# A helical minibinder against an archaeal PIN domain protein

The target is a PIN domain-containing protein from Archaea, possibly a single domain of it.

Target sequence: MNVLLDSSFIISCVRARIDFLSQLEEQGFKVQVPREVLQEMKDLKMRDKTSREDRISIDVALEMFERRKVKKMSIGVESVDDFLIKKGNEGYYIATLDAGIKNRIPNKVVIFSSKDRVGIEGQ

Starting binder, 84 residues: NLYEELLEAARDVLETIKDPDDREDMEGIEATVENPAGIDERAFRIVEDKFEDIQKLGDEELERAFRRFRDFLRRVLEELERAQ

Structure prediction before any mutation:
């Protein structure tokens, strides 16, 4: 099973202290992150209004992705949202908090309401 | 011209890549630069991110090909900024 991560999901997991990479791998996922998502996180870190907690969470996520050698891939000319919707309709799981994306794909990975685990929505 | 050299350098990188996943990744990058409107600082930062990964592979031929591509992209970006 393949899962693509979006930036809000990543940041929220780190803030919640969820080891989402281990949890997703245990569920049989091959985790991938678009380089464009990583760049969004780096850009967000540099904005004046970004909270210190979010900046720290981004740093932790970026370091974790390097240490765990998480597969990166490039989107190209499409927007991140459009690409995620396209891949979600090609059999990928999409890990996102964005209702606009979730409503347009069949296979969703979410943070459960308990805030300690991630997994397939409706399980 | 410089833009044509950039596109040739991108194709040279694709020819040097042996791993299908790396080729697919590079095809996304090539698609970005094949549209001149897509050539901006963000595109360059994505290229720099991939170059850092390539430098860890120990594949000297691929690293040289990608460095040439990255250098042409920087030059094209500088030219576009100067024309603005």
């Amino acid at each position: 099973m393949n899962v693509l991560l979006d930036s809000s999901f990543i940041i929220s997991c780190v803030r919640a202290r969820i080891d989402f990479l281990s949890q997703l791998e245990e569920q049989g996922f091959k985790v991938q992150v678009p380089r464009e998502v990583l760049q969004e996180m780096k850009d967000l870190k540099m904005r004046d209004k970004t909270s210190r907690e979010d900046r720290i969470s981004i740093d932790v996520a970026l370091e974790m992705f390097e240490r765990r050698k998480v597969k990166k891939m490039s989107i190209g000319v499409e927007s991140v949202d459009d690409f995620l919707i396209k891949k979600g309709n090609e059999g990928y799981y999409i890990a996102t908090l964005d209702a606009g994306i979730k409503n347009r794909i069949p296979n969703k990975v979410v943070i459960f309401s308990s805030k300690d685990r991630v997994g397939i929505e409706g399980q | 011209n410089l833009y044509e050299e950039l596109l040739e350098a991108a194709r040279d990188v694709l020819e040097t890549i042996k791993d299908p996943d790396d080729r697919e990744d590079m095809e996304g990058i090539e698609a970005t630069v094949e549209n001149p409107a897509g050539i901006d600082e963000r595109a360059f930062r994505i290229v720099e991110d991939k170059f850092e990964d390539i430098q860890k592979l120990g594949d000297e031929e691929l690293e040289r090909a990608f460095r040439r591509f990255r250098d042409f992209l920087r030059r094209v970006l500088e030219e576009l900024e100067r024309a603005q």

## The site

The site has a charged helical face and an adjoining loop. On the helical face, target Arg35 forms salt bridges with binder Asp25, Asp49 and Asp53, while binder Ile46 and Lys50 rest against it. Around this centre, binder Arg45 pairs with target Asp43, and binder Lys56 with target Glu66. The target loop, from Lys71 to Val77, meets the binder's second helix, including Asp21 and Asp25.

All structures here, and all gains, losses and neutral effects, are computational estimates rather than measurements. Each mutant is made from, and compared with, the best design so far, called the reference. Mutations always refer to the binder.

## D21I, I46L and K50D

Together, D21I, I46L and K50D are expected to hurt. In the reference, binder Asp21 forms a salt bridge with target Lys71, and binder Ile46 and Lys50, on the third helix, contact target Arg35. The mutant cannot be placed reliably on the target, so its contacts are unknown. Isoleucine cannot keep the salt bridge, but no single mutation can be blamed.

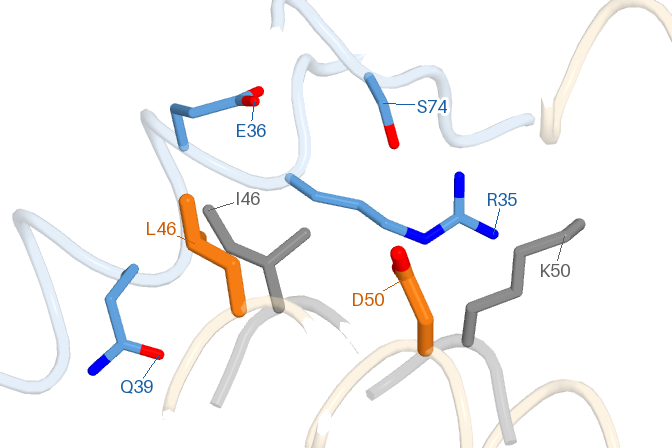
I46L and K50D near target Arg35, Glu36, Gln39 and Ser74, with old side chains in gray, new ones in orange and target residues in blue. Dashes in these pictures mark polar contacts in a single prediction; the text counts only contacts that most of the models share.

## R45T, I46D and K50R

The mutant carrying R45T, I46D and K50R underperforms in silico, and again no trustworthy complex emerges. Threonine lacks the charge with which binder Arg45 pairs with target Asp43. Aspartate at position 46 would put an acid where isoleucine lies against target Glu36, and arginine at 50 would keep a positive charge beside target Arg35. These are plausible costs, inferred from the reference alone.

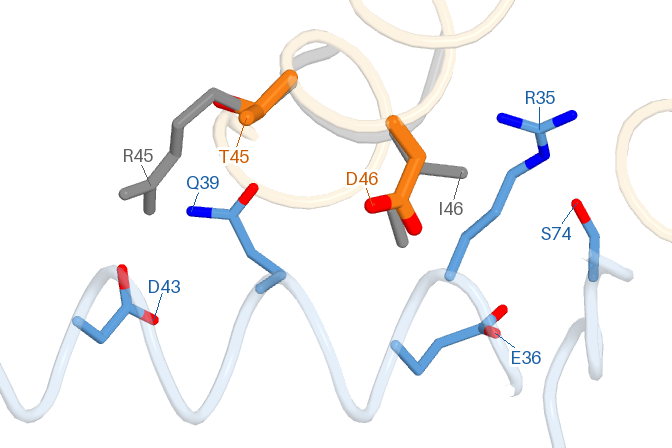
I46D and R45T laid onto the reference pose, with target Arg35, Glu36, Gln39, Asp43 and Ser74.

## A31Y, D53A and K56I

Combining A31Y, D53A and K56I is expected to reduce affinity. Binder Ala31 only grazes target Val77, but binder Asp53 bridges to target Arg35 and Lys72, and binder Lys56 to target Glu66. Nonpolar replacements cannot make these ion pairs, which may be why the mutant has no well-defined binding mode. The starting design remains the reference.

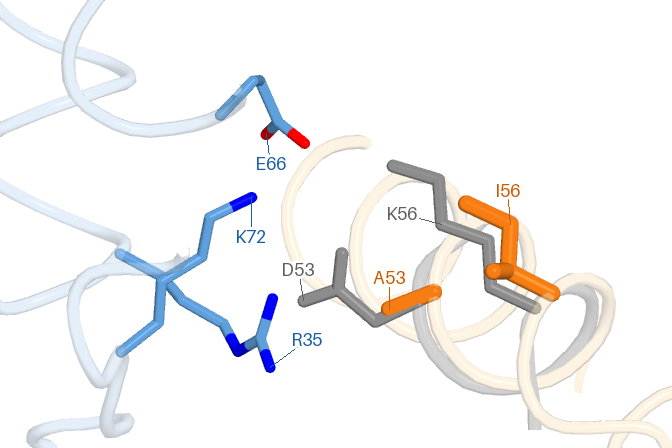
D53A and K56I superimposed on the reference pose, with target Arg35, Glu66 and Lys72.

## K50M

On its own, K50M is expected to enhance affinity greatly. Binder Lys50 lies against target Arg35, bringing like charges together. Methionine keeps the packing with a similarly long, flexible but neutral side chain, so relief of repulsion is the likely benefit. Elsewhere, binder Asp21 gains a salt bridge to target Lys30, and binder Asp49 loses its bridge to target Lys72. This mutant becomes the reference.

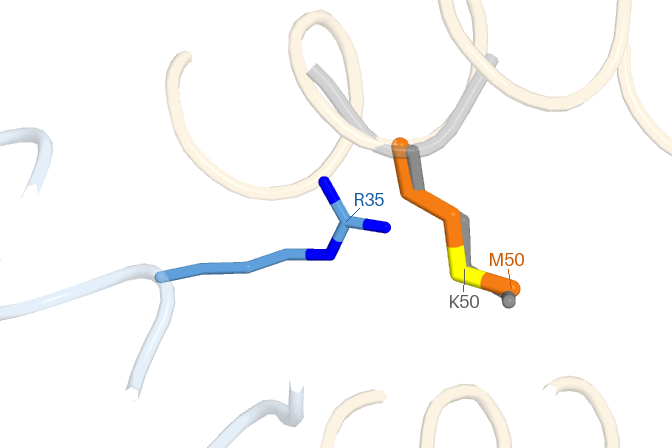
K50M beside target Arg35.

## A31E, G38H and V47A

The set A31E, G38H and V47A is expected to help. Where alanine hardly reaches target Val77, binder Glu31 lies against it and hydrogen-bonds to its backbone. His38, in a binder loop, also meets this valine, whereas the glycine has no lasting contact. Binder position 47 stays off the target, and binder Glu24 loses a salt bridge to target Lys71. Fuller coverage of the target loop probably explains the gain, and all three mutations are carried forward.

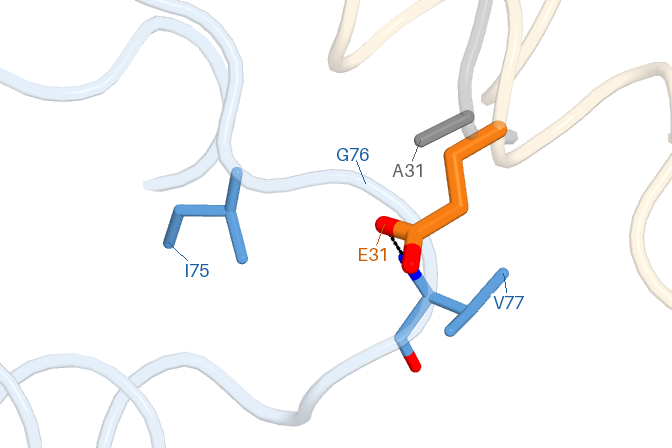
A31E with target Ile75, Gly76 and Val77.

## I46V

The conservative mutation I46V underperforms in silico. Binder Ile46 spans target Arg35, Glu36 and Gln39, but valine, one carbon smaller, no longer reaches the glutamine. Binder Glu24 regains its salt bridge and binder Thr32 hydrogen-bonds to the backbone of target Gly76, yet these apparently do not repay the lost packing. Isoleucine stays.

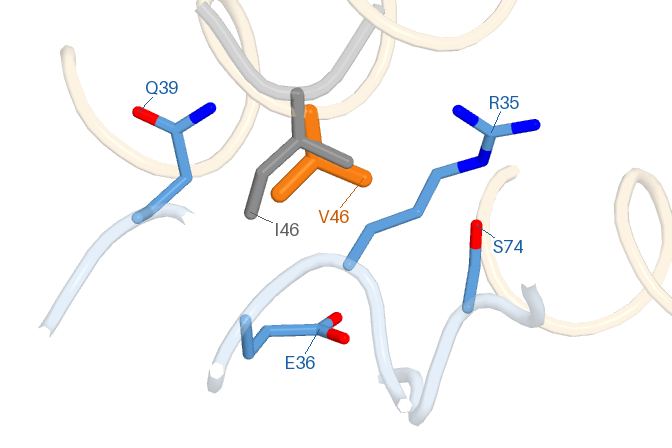
I46V with target Arg35, Glu36, Gln39 and Ser74.

## M50F

M50F is expected to hurt badly. Both side chains are neutral and both contact target Arg35, while binder Asp21 loses its salt bridge to target Lys30. The contacts do not readily explain so large a drop. Perhaps a rigid ring fits less well than flexible methionine beside an arginine already surrounded by binder aspartates.

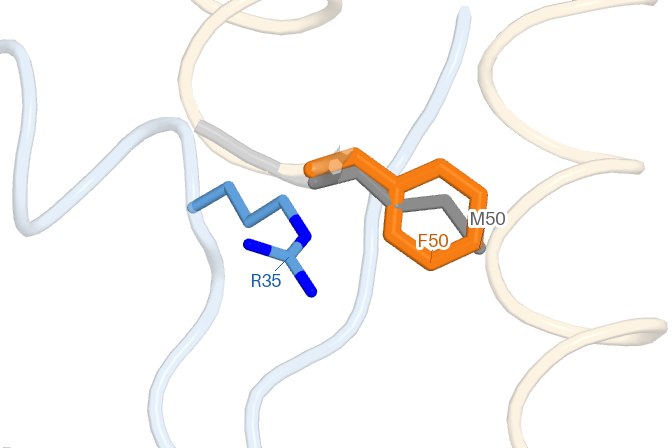
M50F beside target Arg35.

## H38Y and I46V

Pairing H38Y with I46V is expected to reduce affinity sharply. Binder Val46 again falls short of target Gln39. Binder Tyr38 touches target Val77 as histidine does, but binder Glu31 loses its hydrogen bond to that residue's backbone. Since the penalty exceeds that of I46V alone, the larger ring probably adds a cost, possibly by disturbing the glutamate.

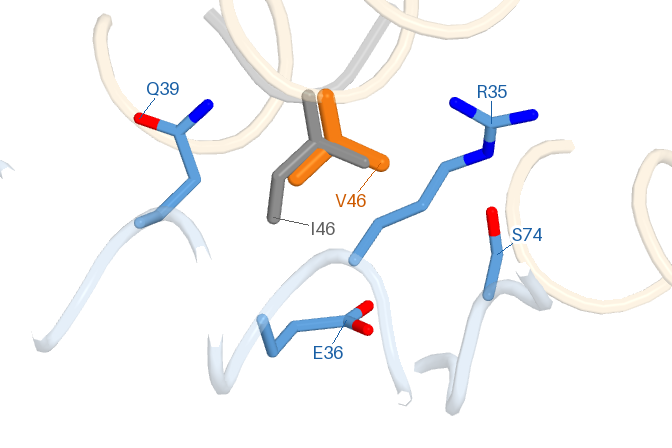
I46V in the double mutant, with target Arg35, Glu36, Gln39 and Ser74.

## E8R

The charge reversal E8R is expected to make little difference. Position 8 lies on the binder's first helix, where neither glutamate nor arginine keeps any contact with the target. The reference is unchanged.

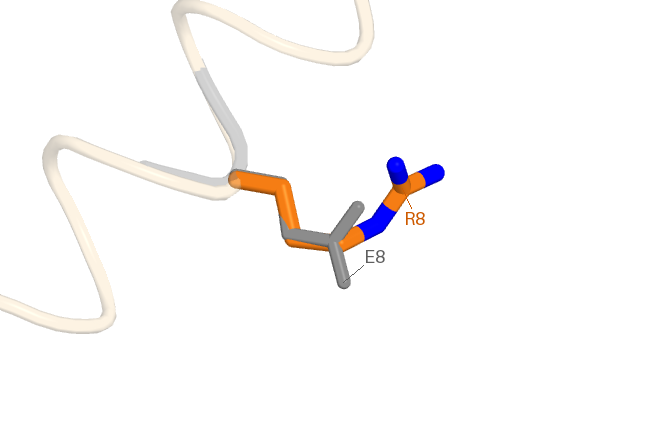
E8R, with no target residue near enough to draw.

## T32W, H38M and I46W

With T32W, H38M and I46W, the binder underperforms severely in silico. In the reference, binder Thr32 skims target Gly76 and Val77, binder His38 rests on that valine, and binder Ile46 fits against the helical face. The mutant has no dependable placement. Tryptophan may be too bulky for one or both positions, though the individual effects cannot be separated.

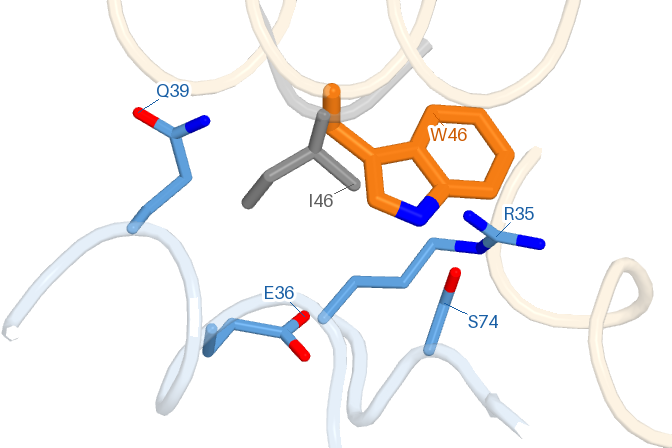
I46W laid onto the reference pose, with target Arg35, Glu36, Gln39 and Ser74.

## E31F, R45K and K56Y

E31F, R45K and K56Y are jointly expected to hurt a great deal. Binder Phe31 still touches target Val77 but cannot hydrogen-bond to its backbone, and binder Tyr56 gives up the salt bridge to target Glu66. Binder Lys45 preserves arginine's contacts with target Gln39 and Asp43. Contacts along the target loop also rearrange, with binder Asp25 leaving target Met73 and the hydrogen bonds to target Ser74 changing. The lost polar contacts at binder positions 31 and 56 are plausible causes.

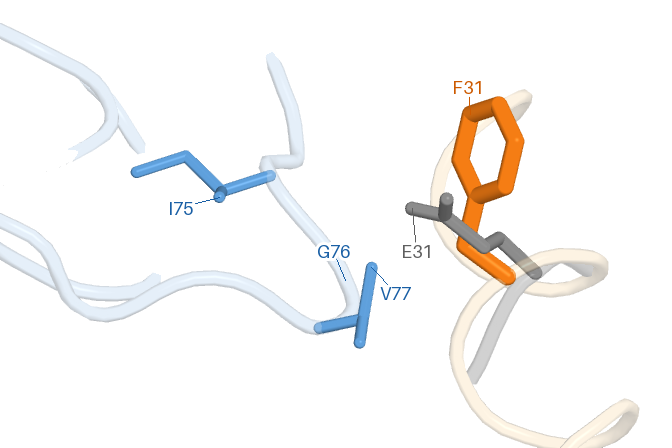
E31F with target Ile75, Gly76 and Val77.

## E30M and E78D

The double mutant E30M and E78D outperforms the reference in silico. Neither position, on the binder's second and fourth helices respectively, engages the target before or after. However, binder Thr32 gains a hydrogen bond to the backbone of target Gly76 and binder Asn35 settles against target Val77, while binder Asp21 loses its bridge to target Lys30. Any benefit thus appears indirect. Both mutations enter the reference.

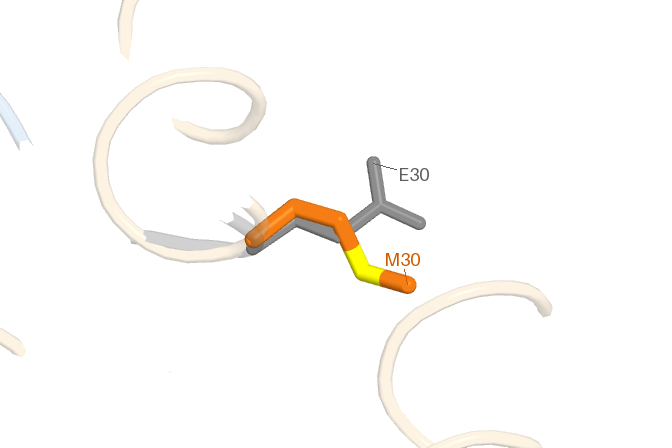
E30M, with no target residue within drawing distance.

## A43N

A43N is essentially neutral in silico. Neither side chain at this third-helix position holds a contact with the target. Binder Thr32 trades its hydrogen bond to target Gly76 for packing, and binder Asn35 leaves target Val77, which suggests that these recently gained contacts are not decisive. The mutation is not kept.

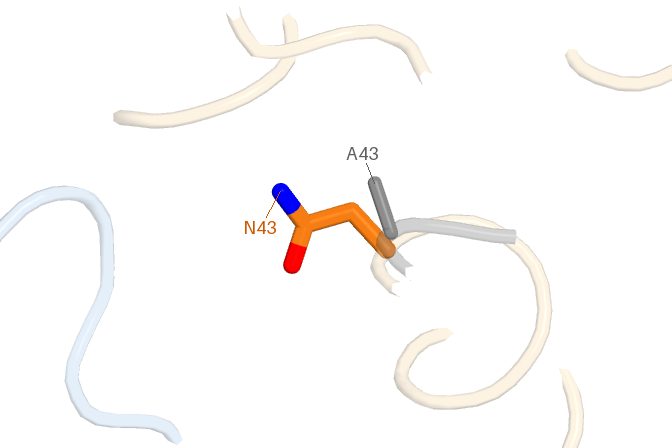
A43N, with no target residue close enough to show.

## E31A

Reverting to alanine with E31A is expected to reduce affinity. The hydrogen bond to the backbone of target Val77 disappears and the packing dwindles to a light touch. Binder Thr32 and Asn35 also lose their hold on the target loop. This single mutation isolates binder Glu31 and supports a contribution of its own, so the glutamate stays.

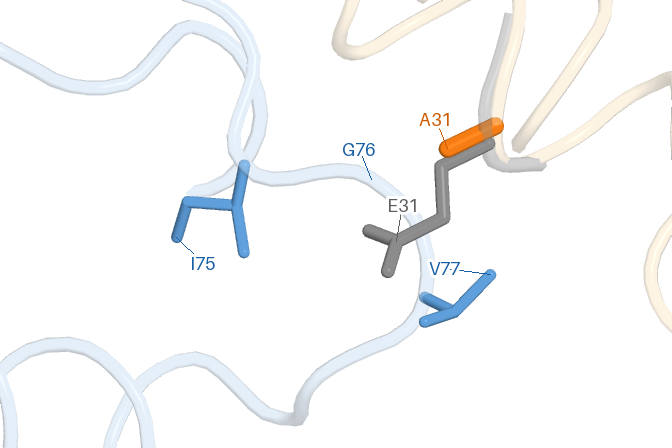
E31A with target Ile75, Gly76 and Val77.

## H38K, M50Y and F51L

The combination of H38K, M50Y and F51L underperforms by a wide margin in silico. Binder Lys38 still contacts target Val77, binder Tyr50 still contacts target Arg35, and binder position 51 remains outside the interface. The losses lie elsewhere: binder Thr32 and Arg42 lose hydrogen bonds to the backbone of target Gly76 and Glu36, respectively, and binder Asn35 leaves the target valine. As with M50F, a ring at position 50 may fit poorly, but here it is not tested alone.

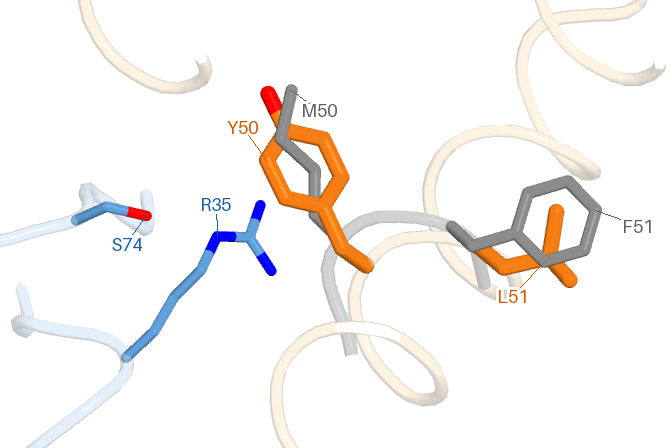
M50Y and F51L with target Arg35 and Ser74.

## E15A, A37E and R45K

Introduced together, E15A, A37E and R45K are expected to enhance affinity. Binder positions 15, in the first helix, and 37, in a loop, have no persistent target contact in either form. Binder Lys45 stays against target Gln39 but lacks the salt bridge to target Asp43, and binder Thr32 loses its hydrogen bond to target Gly76. The contacts do not explain the improvement. The mutant becomes the reference.

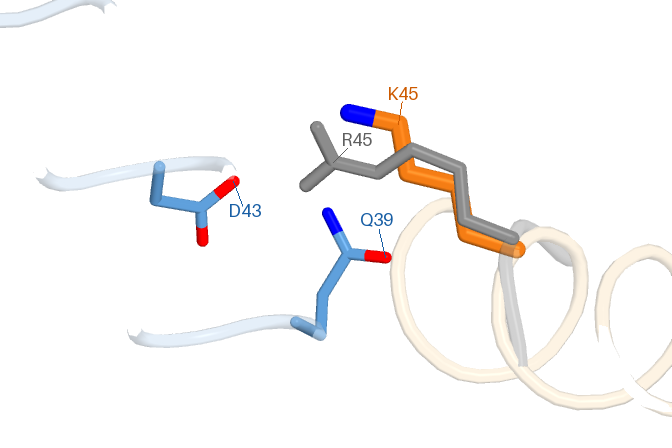
R45K with target Gln39 and Asp43.

## D25E, G28R and K45R

D25E, G28R and K45R are expected to reduce affinity markedly. Locally the mutant looks well connected: binder Glu25 keeps aspartate's interactions and adds packing, binder Arg28 hydrogen-bonds to the backbone of target Ser74, and binder Arg45 recovers the bridge to target Asp43. Yet binder Glu31 loses its hydrogen bond to target Val77, and binder Asn35 its packing there. Longer side chains, particularly where binder Gly28 only brushes the target loop, may prop the second helix out of position.

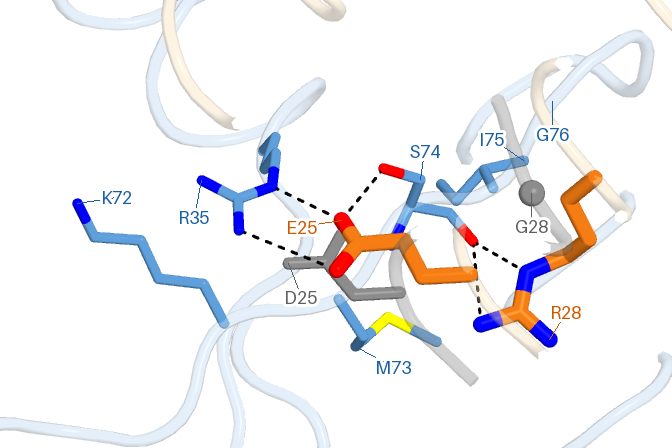
D25E and G28R with target Arg35, Lys72, Met73, Ser74, Ile75 and Gly76.

## The final design

The best design is the reference formed by adding E15A, A37E and R45K. It also carries E30M, A31E, G38H, V47A, K50M and E78D. It far outperforms the starting binder in silico, and its interface is predicted with confidence.

Final sequence: NLYEELLEAARDVLATIKDPDDREDMEGIMETVENPEHIDERAFKIAEDMFEDIQKLGDEELERAFRRFRDFLRRVLDELERAQ

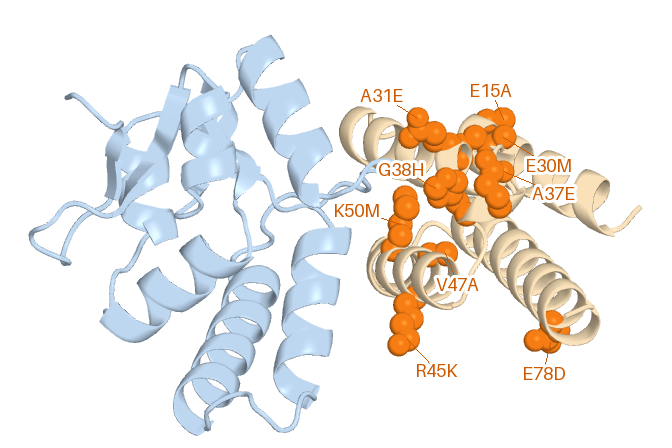
The final complex, with the target in pale blue, the binder in pale orange and side chains that differ from the start as orange spheres.

## What the target wants

The predictions favor surrounding target Arg35 with acids and neutral, non-aromatic side chains. Binder Asp25, Asp49 and Asp53 supply the salt bridges, while Ile46 and Met50 supply the packing. Single mutations support methionine over lysine or phenylalanine at 50, and isoleucine over valine at 46.

Along the target loop, they favor binder Glu31, which meets both the side chain and the backbone of target Val77. The best design also has binder His38 on that valine, binder Asp25 hydrogen-bonded to target Ser74, and a small Gly28 in the second helix. At the rim, binder Asp21 and Glu24 pair with target Lys71, binder Lys56 pairs with target Glu66, and binder Lys45 rests on target Gln39. Apart from Glu31, none of these is tested alone.

The predictions argue against a positive charge or an aromatic ring at binder position 50, and against trimming positions 31 or 46. With less certainty, because the mutations come in groups, they also disfavor bulky side chains at 28, 32 and 46, tyrosine at 38, and removal of the charges at 21, 53 and 56.